Researcher: An exposed loop phenylalanine stands out near an acidic helix on our target, the C-type lectin BML-1 from Bungarus multicinctus.

The target sequence is: YTCPIDWLPKNGLCYKVFSKHKTWFDAEKYCRKFKPGCHLASLHSNADAVEFSEYISDYLTGRGHVWIGLRDTKKKYIWEWTDRSRTDFLPWRKNQPDHFNNNEFCVEIVNFTGYLQWNDDNCAALRPFLCQCKY

The starting nanobody, numbered sequentially rather than by an antibody scheme, is: EVQLVESGGGLVKPGGSLRLSCAASGFTVSRAFMAWFRQAPGKEREFVSAITSKGRTFYVDSVKGRFTISRDNAKNSLYLQMNSLRAEDTAVYYCAAYVPDPRYDYYILYWGQGTLVTVSS

Here is the predicted structure of the unmutated complex.
């Protein structure tokens, strides 16, 4: 398979980080607009964590945390990917997830952890985001 | 075989300095994604600092400006220079490396044994 120019090929998919800042829901909607099978990215291994950290670090000049496709839709600490893949890798940052102020149900990759660890955050926060697509 | 061996921990007074070392074998430090984590008694292990394969560095806010991560390629070692130490920096410090496995399309996360840093009056 072949990815569009400037998209990162991995796991039979294509990934791109976008520096524009969107709410989690608007970011997912943006990813989906490219074609059927596009979503905010899912991550499943240390290889994903490291390779996306290197990619994001090279591409983003800003300091923002990065939205990924994980969300607690029912507010019961049941984390689900928008692409419906298995939830099998959860490198939470210390003391996370915490649903702070009963307002944090979307997941971001945390900038100051070298993009290695995750936090739940208010879905209305404006962040850069990582899309994945099947091509 | 990949091994990480930390050293340089000890007892130090507040405001003091320590330099932690992590000697690596079984891979080349110069192009490795490496990190320091710490674990205080009764608490979860937490991220402290990382250095990417290209040398970009990251620090948790509580140590930024006080700690410096670096590598020495000649000695195949990772370092953490810790200045202006505080009581809350007391923890076991762990070296970590994300090493690609040539048999698989995966990175394996390796940990050292840890070195204790105690900051006490």
């Amino acid at each position: 398979y072949t990815c569009p120019i400037d998209w990162l090929p991995k796991n039979g998919l294509c990934y791109k980080v976008f520096s524009k800042h969107k709410t989690w829901f608007d970011a997912e909607k943006y990813c989906r607009k490219f074609k059927p099978g596009c979503h905010l990215a899912s991550l499943h291994s240390n290889a994903d964590a490291v390779e996306f950290s290197e990619y994001i670090s090279d591409y983003l000049t800003g300091r923002g945390h990065v939205w990924i496709g994980l969300r607690d839709t029912k507010k019961k600490y049941i984390w689900e990917w928008t692409d419906r893949s298995r939830t099998d890798f959860l490198p939470w940052r210390k003391n996370q997830p915490d649903h702070f102020n009963n307002n944090e149900f979307c997941v971001e990759i945390v900038n100051f952890t070298g993009y290695l660890q995750w936090n739940d955050d208010n879905c209305a926060a404006l962040r850069p985001f990582l899309c994945q697509c099947k091509y | 075989e990949v091994q990480l061996v930390e050293s340089g921990g000890g007892l130090v007074k507040p405001g003091g300095s320590l330099r932690l070392s992590c000697a690596a074998s079984g891979f080349t430090v110069s192009r490795a994604f490496m990190a320091w984590f710490r674990q205080a008694p009764g608490k979860e292990r937490e991220f402290v600092s990382a250095i990417t394969s290209k040398g970009r560095t990251f620090y948790v806010d509580s140590v930024k400006g006080r700690f410096t991560i670096s590598r020495d390629n000649a000695k195949n070692s990772l370092y953490l220079q810790m200045n202006s130490l505080r009581a809350e920096d007391t923890a076991v410090y762990y070296c970590a490396a994300y090493v690609p496995d040539p048999r698989y399309d995966y990175y394996i996360l390796y940990w050292g044994q840890g070195t204790l840093v105690t900051v006490s009056s």

How do they meet?

Modeller: Every structure and outcome here is predicted, not measured. The binder's framework residues Phe47 and Val60 rest against that phenylalanine, target Phe112, while its three CDR loops reach the helix.

Researcher: The first step changes binder Thr52 to Tyr, Tyr106 to Val and Leu109 to Thr. The originals only graze target Glu54, Ala47 and Asn46, respectively. What happens?

Modeller: Computed binding goes down sharply, and no reliable pose emerges. The bulky new tyrosine may crowd the helix, but the edits cannot be separated.

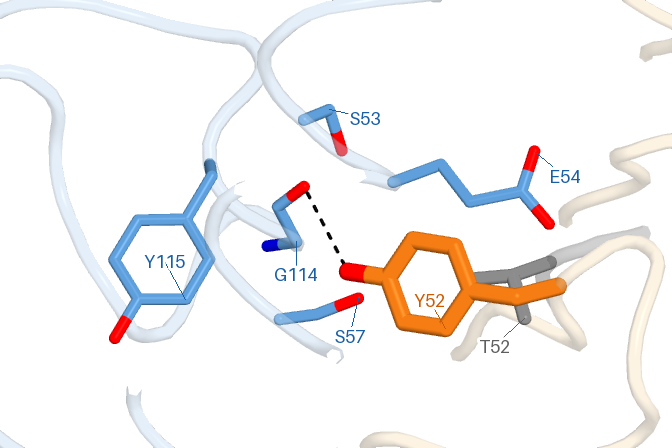
Thr52 to Tyr near target Glu54 and Ser57, with the old side chain gray, the new orange and target residues blue. Here and below, any dashes link polar atoms that lie close in one sampled model; the description keeps to bonds found in a majority of the models.

Researcher: What about Phe58 to Ser in CDR2? The ring lies against target Gly114 and Tyr115.

Modeller: The predicted effect is strongly negative, with no trustworthy placement. Serine is probably too small to cover that loop.

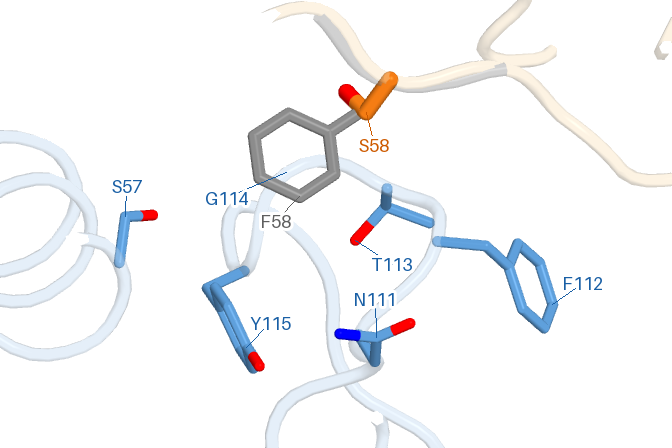
Phe58 to Ser, overlaid on the earlier pose, near target Gly114 and Tyr115.

Researcher: Next come binder Val29 to Ile, Phe33 to Val and Ser53 to Arg. Val29 has no stable contact, Phe33 covers target Val50, Ser53, Glu54 and Leu116, and binder Ser53 hydrogen-bonds to Glu54.

Modeller: Computed binding is essentially unchanged, so the start stays. Ile29 remains uninvolved, Val33 keeps only target Val50, and Arg53 forms salt bridges with target Glu51 and Glu54. Added charge pairing may offset lost packing.

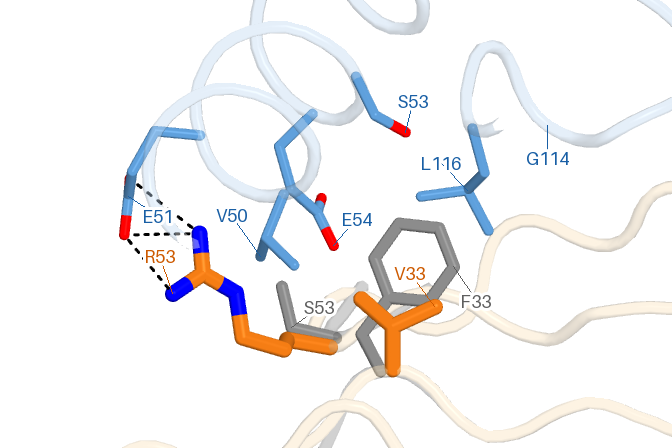
Binder Phe33 to Val and Ser53 to Arg, near target Val50, Glu51 and Glu54.

Researcher: And Thr52 to Asn, Arg56 to Leu and Phe58 to Leu? On the target, Thr52 brushes Glu54, Arg56 hydrogen-bonds to Ser57's backbone, and Phe58 covers Gly114 and Tyr115.

Modeller: Computed binding goes far down, leaving no dependable pose. Losing both ring and hydrogen bond could loosen CDR2.

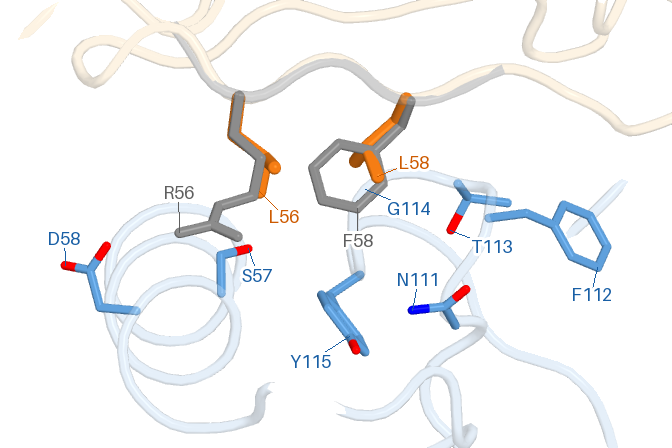
Phe58 to Leu and Arg56 to Leu, overlaid on the earlier pose, near target Ser57 and Tyr115.

Researcher: In CDR3, Tyr98 sits against target Asn46, Val50 and Leu116. How does Tyr98 to Ile fare?

Modeller: It has a large negative predicted effect, and the pose is unresolved. A shorter, branched side chain probably cannot span that patch.

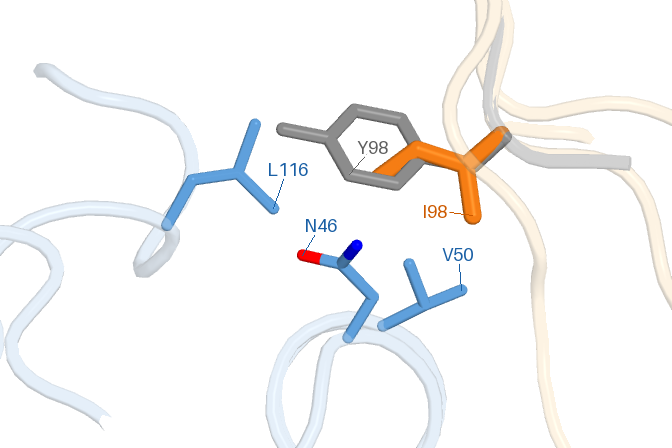
Tyr98 to Ile, overlaid on the earlier pose, near target Asn46, Val50 and Leu116.

Researcher: Take Phe33 to Arg, Arg56 to Thr and Asp105 to Met. Phe33 covers the target's Val50 and Leu116 patch, Arg56 holds target Ser57, and Asp105 lies near the like-charged target Glu51.

Modeller: Computed binding goes down steeply, without a credible pose. Putting charge on a hydrophobic patch may outweigh any relief from repulsion, though no edit is isolated.

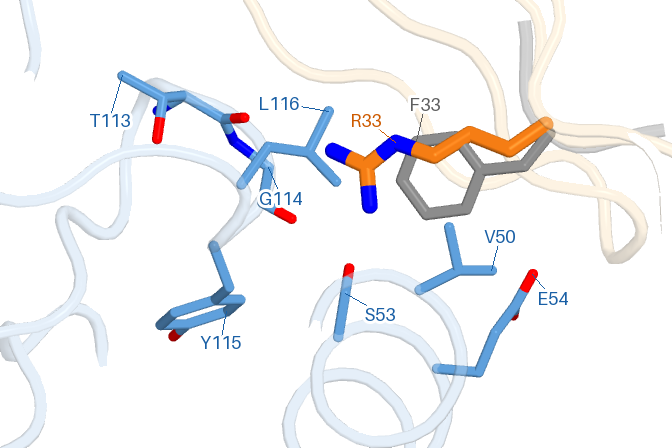
Phe33 to Arg, overlaid on the earlier pose, near target Val50 and Leu116.

Researcher: What about Tyr106 to Asp? The tyrosine only skims target Ala47.

Modeller: Computed binding goes up sharply, making this the best design so far. Asp106 hydrogen-bonds to Ala47's backbone. This is the start of the helix, where exposed backbone NH groups likely welcome a carboxylate.

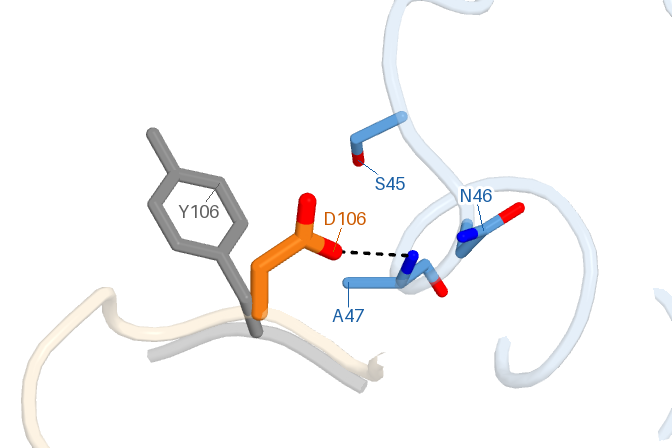
Tyr106 to Asp beside target Ser45, Asn46 and Ala47.

Researcher: With Asp106 carried forward, consider Phe33 to Leu, Arg56 to Lys and Asp105 to Pro. Phe33 spans the target helix and Leu116, Arg56 holds target Ser57, and Asp105 now grazes target Ala47.

Modeller: The predicted effect is negative. Lys56 and Pro105 preserve those contacts, while Leu33 keeps target Val50 and Leu116 but loses target Ser53 and Glu54. Reduced coverage may contribute.

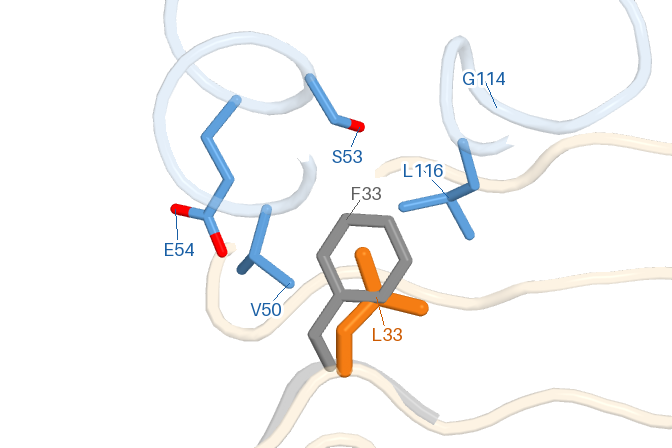
Phe33 to Leu near target Val50, Ser53, Glu54 and Leu116.

Researcher: And Phe58 to Trp, where the ring meets target Gly114 and Tyr115?

Modeller: Computed binding goes down a long way. Tryptophan keeps both partners and adds target Gly62 and Asn111, so the contacts do not explain the loss.

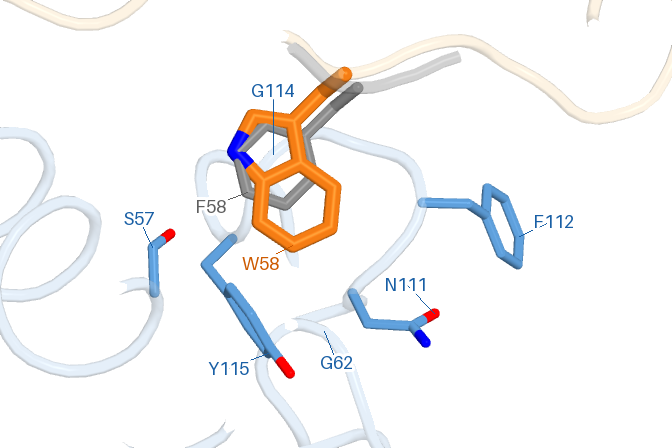
Phe58 to Trp near target Gly62, Asn111, Gly114 and Tyr115.

Researcher: Asp106 bonds to the backbone of target Ala47. What does Asp106 to Thr do?

Modeller: Its predicted effect is negative. Threonine merely brushes target Ser45 and Ala47. Binder Tyr107 gains contact with target Glu51, apparently too little to replace the hydrogen bond.

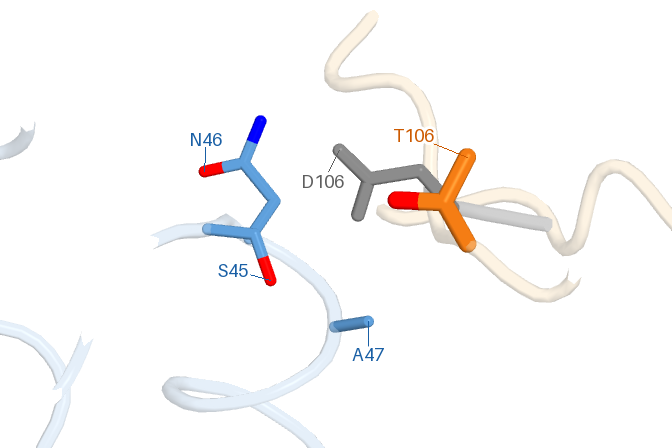
Asp106 to Thr beside target Ser45, Asn46 and Ala47.

Researcher: Now Phe58 to Glu, Asp106 to Ala and Leu109 to Thr. On the target, the originals respectively cover Gly114 and Tyr115, bond to Ala47 and graze Asn46.

Modeller: The predicted effect is heavily negative, with no reliable placement. Removing a ring and a hydrogen bond probably weakens two separate anchors.

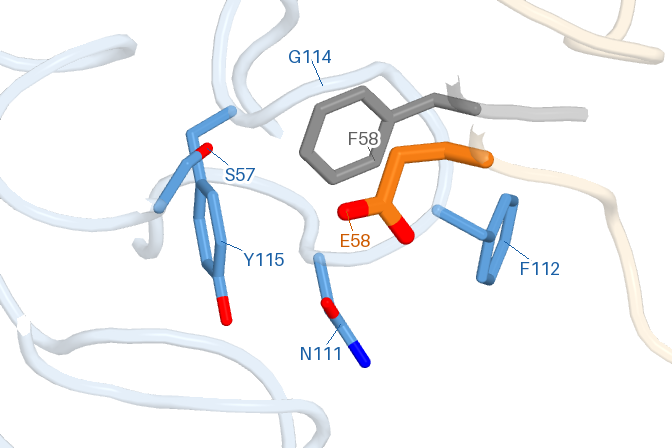
Phe58 to Glu near target Gly114 and Tyr115.

Researcher: What of Phe33 to Leu, Asp106 to Arg and Tyr107 to Phe? Phe33 covers the hydrophobic patch and Asp106 bonds to target Ala47. Tyr107 lies along target Asn46, Ala47 and Val50, its backbone bonding to Asn46.

Modeller: Computed binding goes down severely, and the pose is uncertain. Arginine should suit the partially positive start of a helix poorly, although the other edits may contribute.

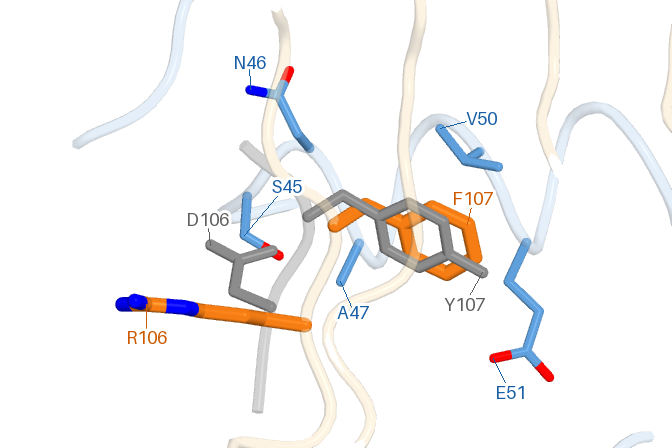
Tyr107 to Phe and Asp106 to Arg near target Asn46, Ala47 and Val50.

Researcher: And Tyr98 to Leu, where tyrosine meets target Asn46, Val50 and Leu116?

Modeller: The predicted effect is strongly negative, with no convincing pose. As with isoleucine, hydrophobicity without a ring seems insufficient.

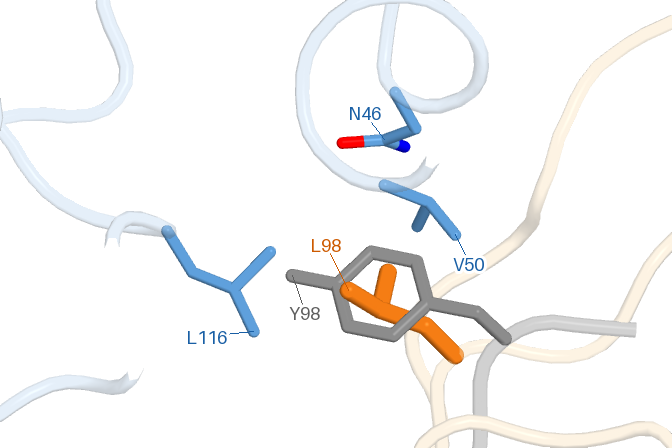
Tyr98 to Leu near target Asn46, Val50 and Leu116.

Researcher: How about Phe33 to Val alone? The ring contacts target Val50, Ser53, Glu54 and Leu116.

Modeller: Computed binding goes down. Valine hardly reaches Val50, Glu54 and Leu116, which suggests that its companion edits compensated in the earlier combination.

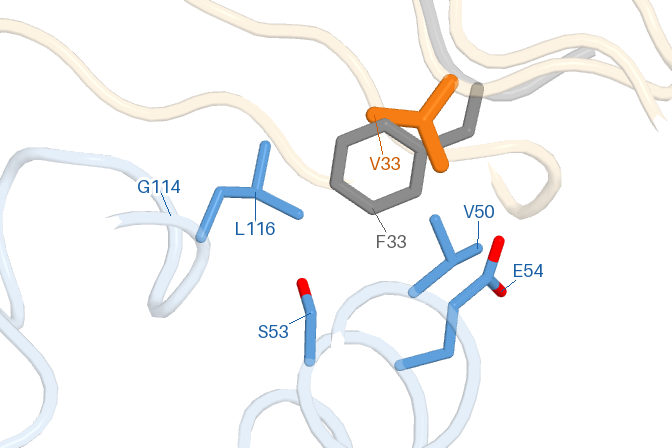
Phe33 to Val near target Val50, Glu54 and Leu116.

Researcher: And Phe58 to His, at the contact with target Gly114 and Tyr115?

Modeller: Here the predicted effect is negative. Histidine keeps both contacts and hydrogen-bonds to target Ser57, but binder Arg56 loses its own bond there. A polar ring may fit this surface less well.

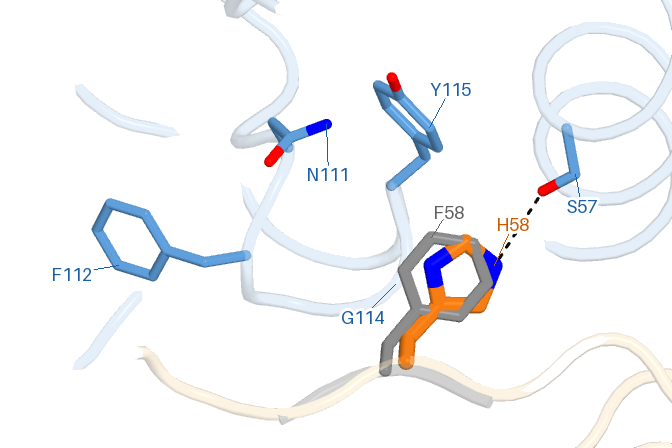
Phe58 to His near target Ser57, Gly114 and Tyr115.

Researcher: Consider binder Ser53 to Arg, Arg56 to Phe and Tyr98 to Phe. On the target, the serine bonds to Glu54, the arginine bonds to Ser57, and the tyrosine covers Asn46, Val50 and Leu116.

Modeller: The predicted effect is positive, and all three edits join the best design so far. Arg53 forms a salt bridge with target Glu54 and touches Val50, Phe56 rests on target Ser57 and Asp58, and Phe98 keeps tyrosine's partners. Binder Thr52 and Lys54 gain hydrogen bonds to Glu54 as Phe33 loses touch with it. CDR2 may fit the acidic helix better, but no single edit earns the credit.

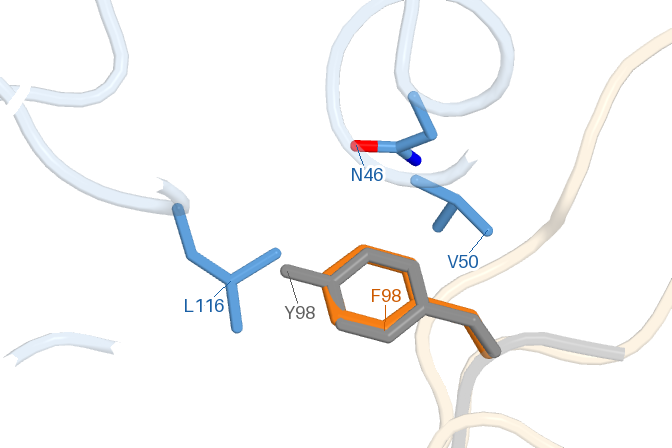
Tyr98 to Phe near target Asn46, Val50 and Leu116.

Researcher: Phe58 now contacts target Arg63 as well as Gly114 and Tyr115. What does Phe58 to Ser do here?

Modeller: It sends computed binding far down. Serine just grazes target Asn111 and Gly114, and binder Glu44 and Lys54 lose hydrogen bonds to target Asn95 and Glu54, respectively. The ring may steady the wider interface.

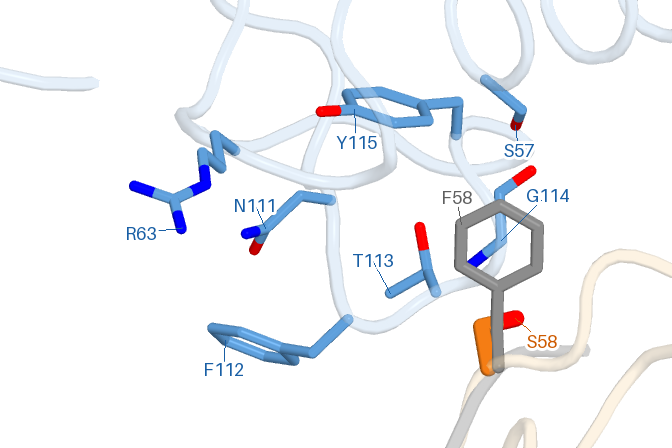
Phe58 to Ser near target Arg63, Asn111, Gly114 and Tyr115.

Researcher: And Phe56 to Ile, Phe58 to Ile and Phe98 to Ser? Those rings cover the target around Ser57, Tyr115 and Val50, respectively.

Modeller: Computed binding goes down drastically, with no dependable pose. Losing three rings probably removes too much packing.

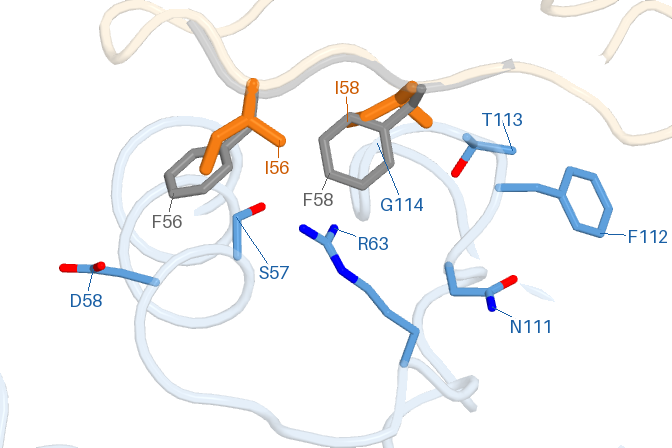
Phe58 to Ile and Phe56 to Ile, overlaid on the earlier pose, near target Ser57, Asp58 and Gly114.

Researcher: Which design ranks best overall?

Modeller: The one carrying binder Ser53 to Arg, Arg56 to Phe, Tyr98 to Phe and Tyr106 to Asp. Its computed binding is far above the start's, and its interface is confidently predicted.

Its sequence is: EVQLVESGGGLVKPGGSLRLSCAASGFTVSRAFMAWFRQAPGKEREFVSAITRKGFTFYVDSVKGRFTISRDNAKNSLYLQMNSLRAEDTAVYYCAAFVPDPRYDDYILYWGQGTLVTVSS

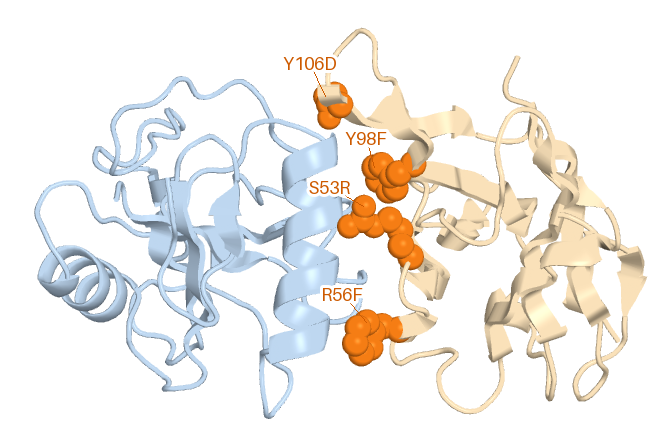
The final complex, with the target pale blue, the binder pale orange and side chains that differ from the start as orange spheres.

Researcher: What does this target want from a binder?

Modeller: The predictions favor aspartate at binder position 106, bonding to the backbone of target Asn46 and Ala47. They favor aromatic rings at binder positions 33 and 98, over target Val50 and Leu116, and specifically phenylalanine at 58, against target Gly114 and Tyr115. Binder Arg53 and Phe56 appear to suit the helix, though their support comes from combined edits.

Binder Tyr107 also lines the helix, Phe47 and Val60 cover target Phe112, and binder Glu46 and Lys54 pair with target Lys94 and Asp58, but no step isolates these contacts.

The predictions argue against shrinking binder residue 33, replacing the ring at 98 with an aliphatic chain, giving up the carboxylate at 106, or making 58 smaller, larger or more polar.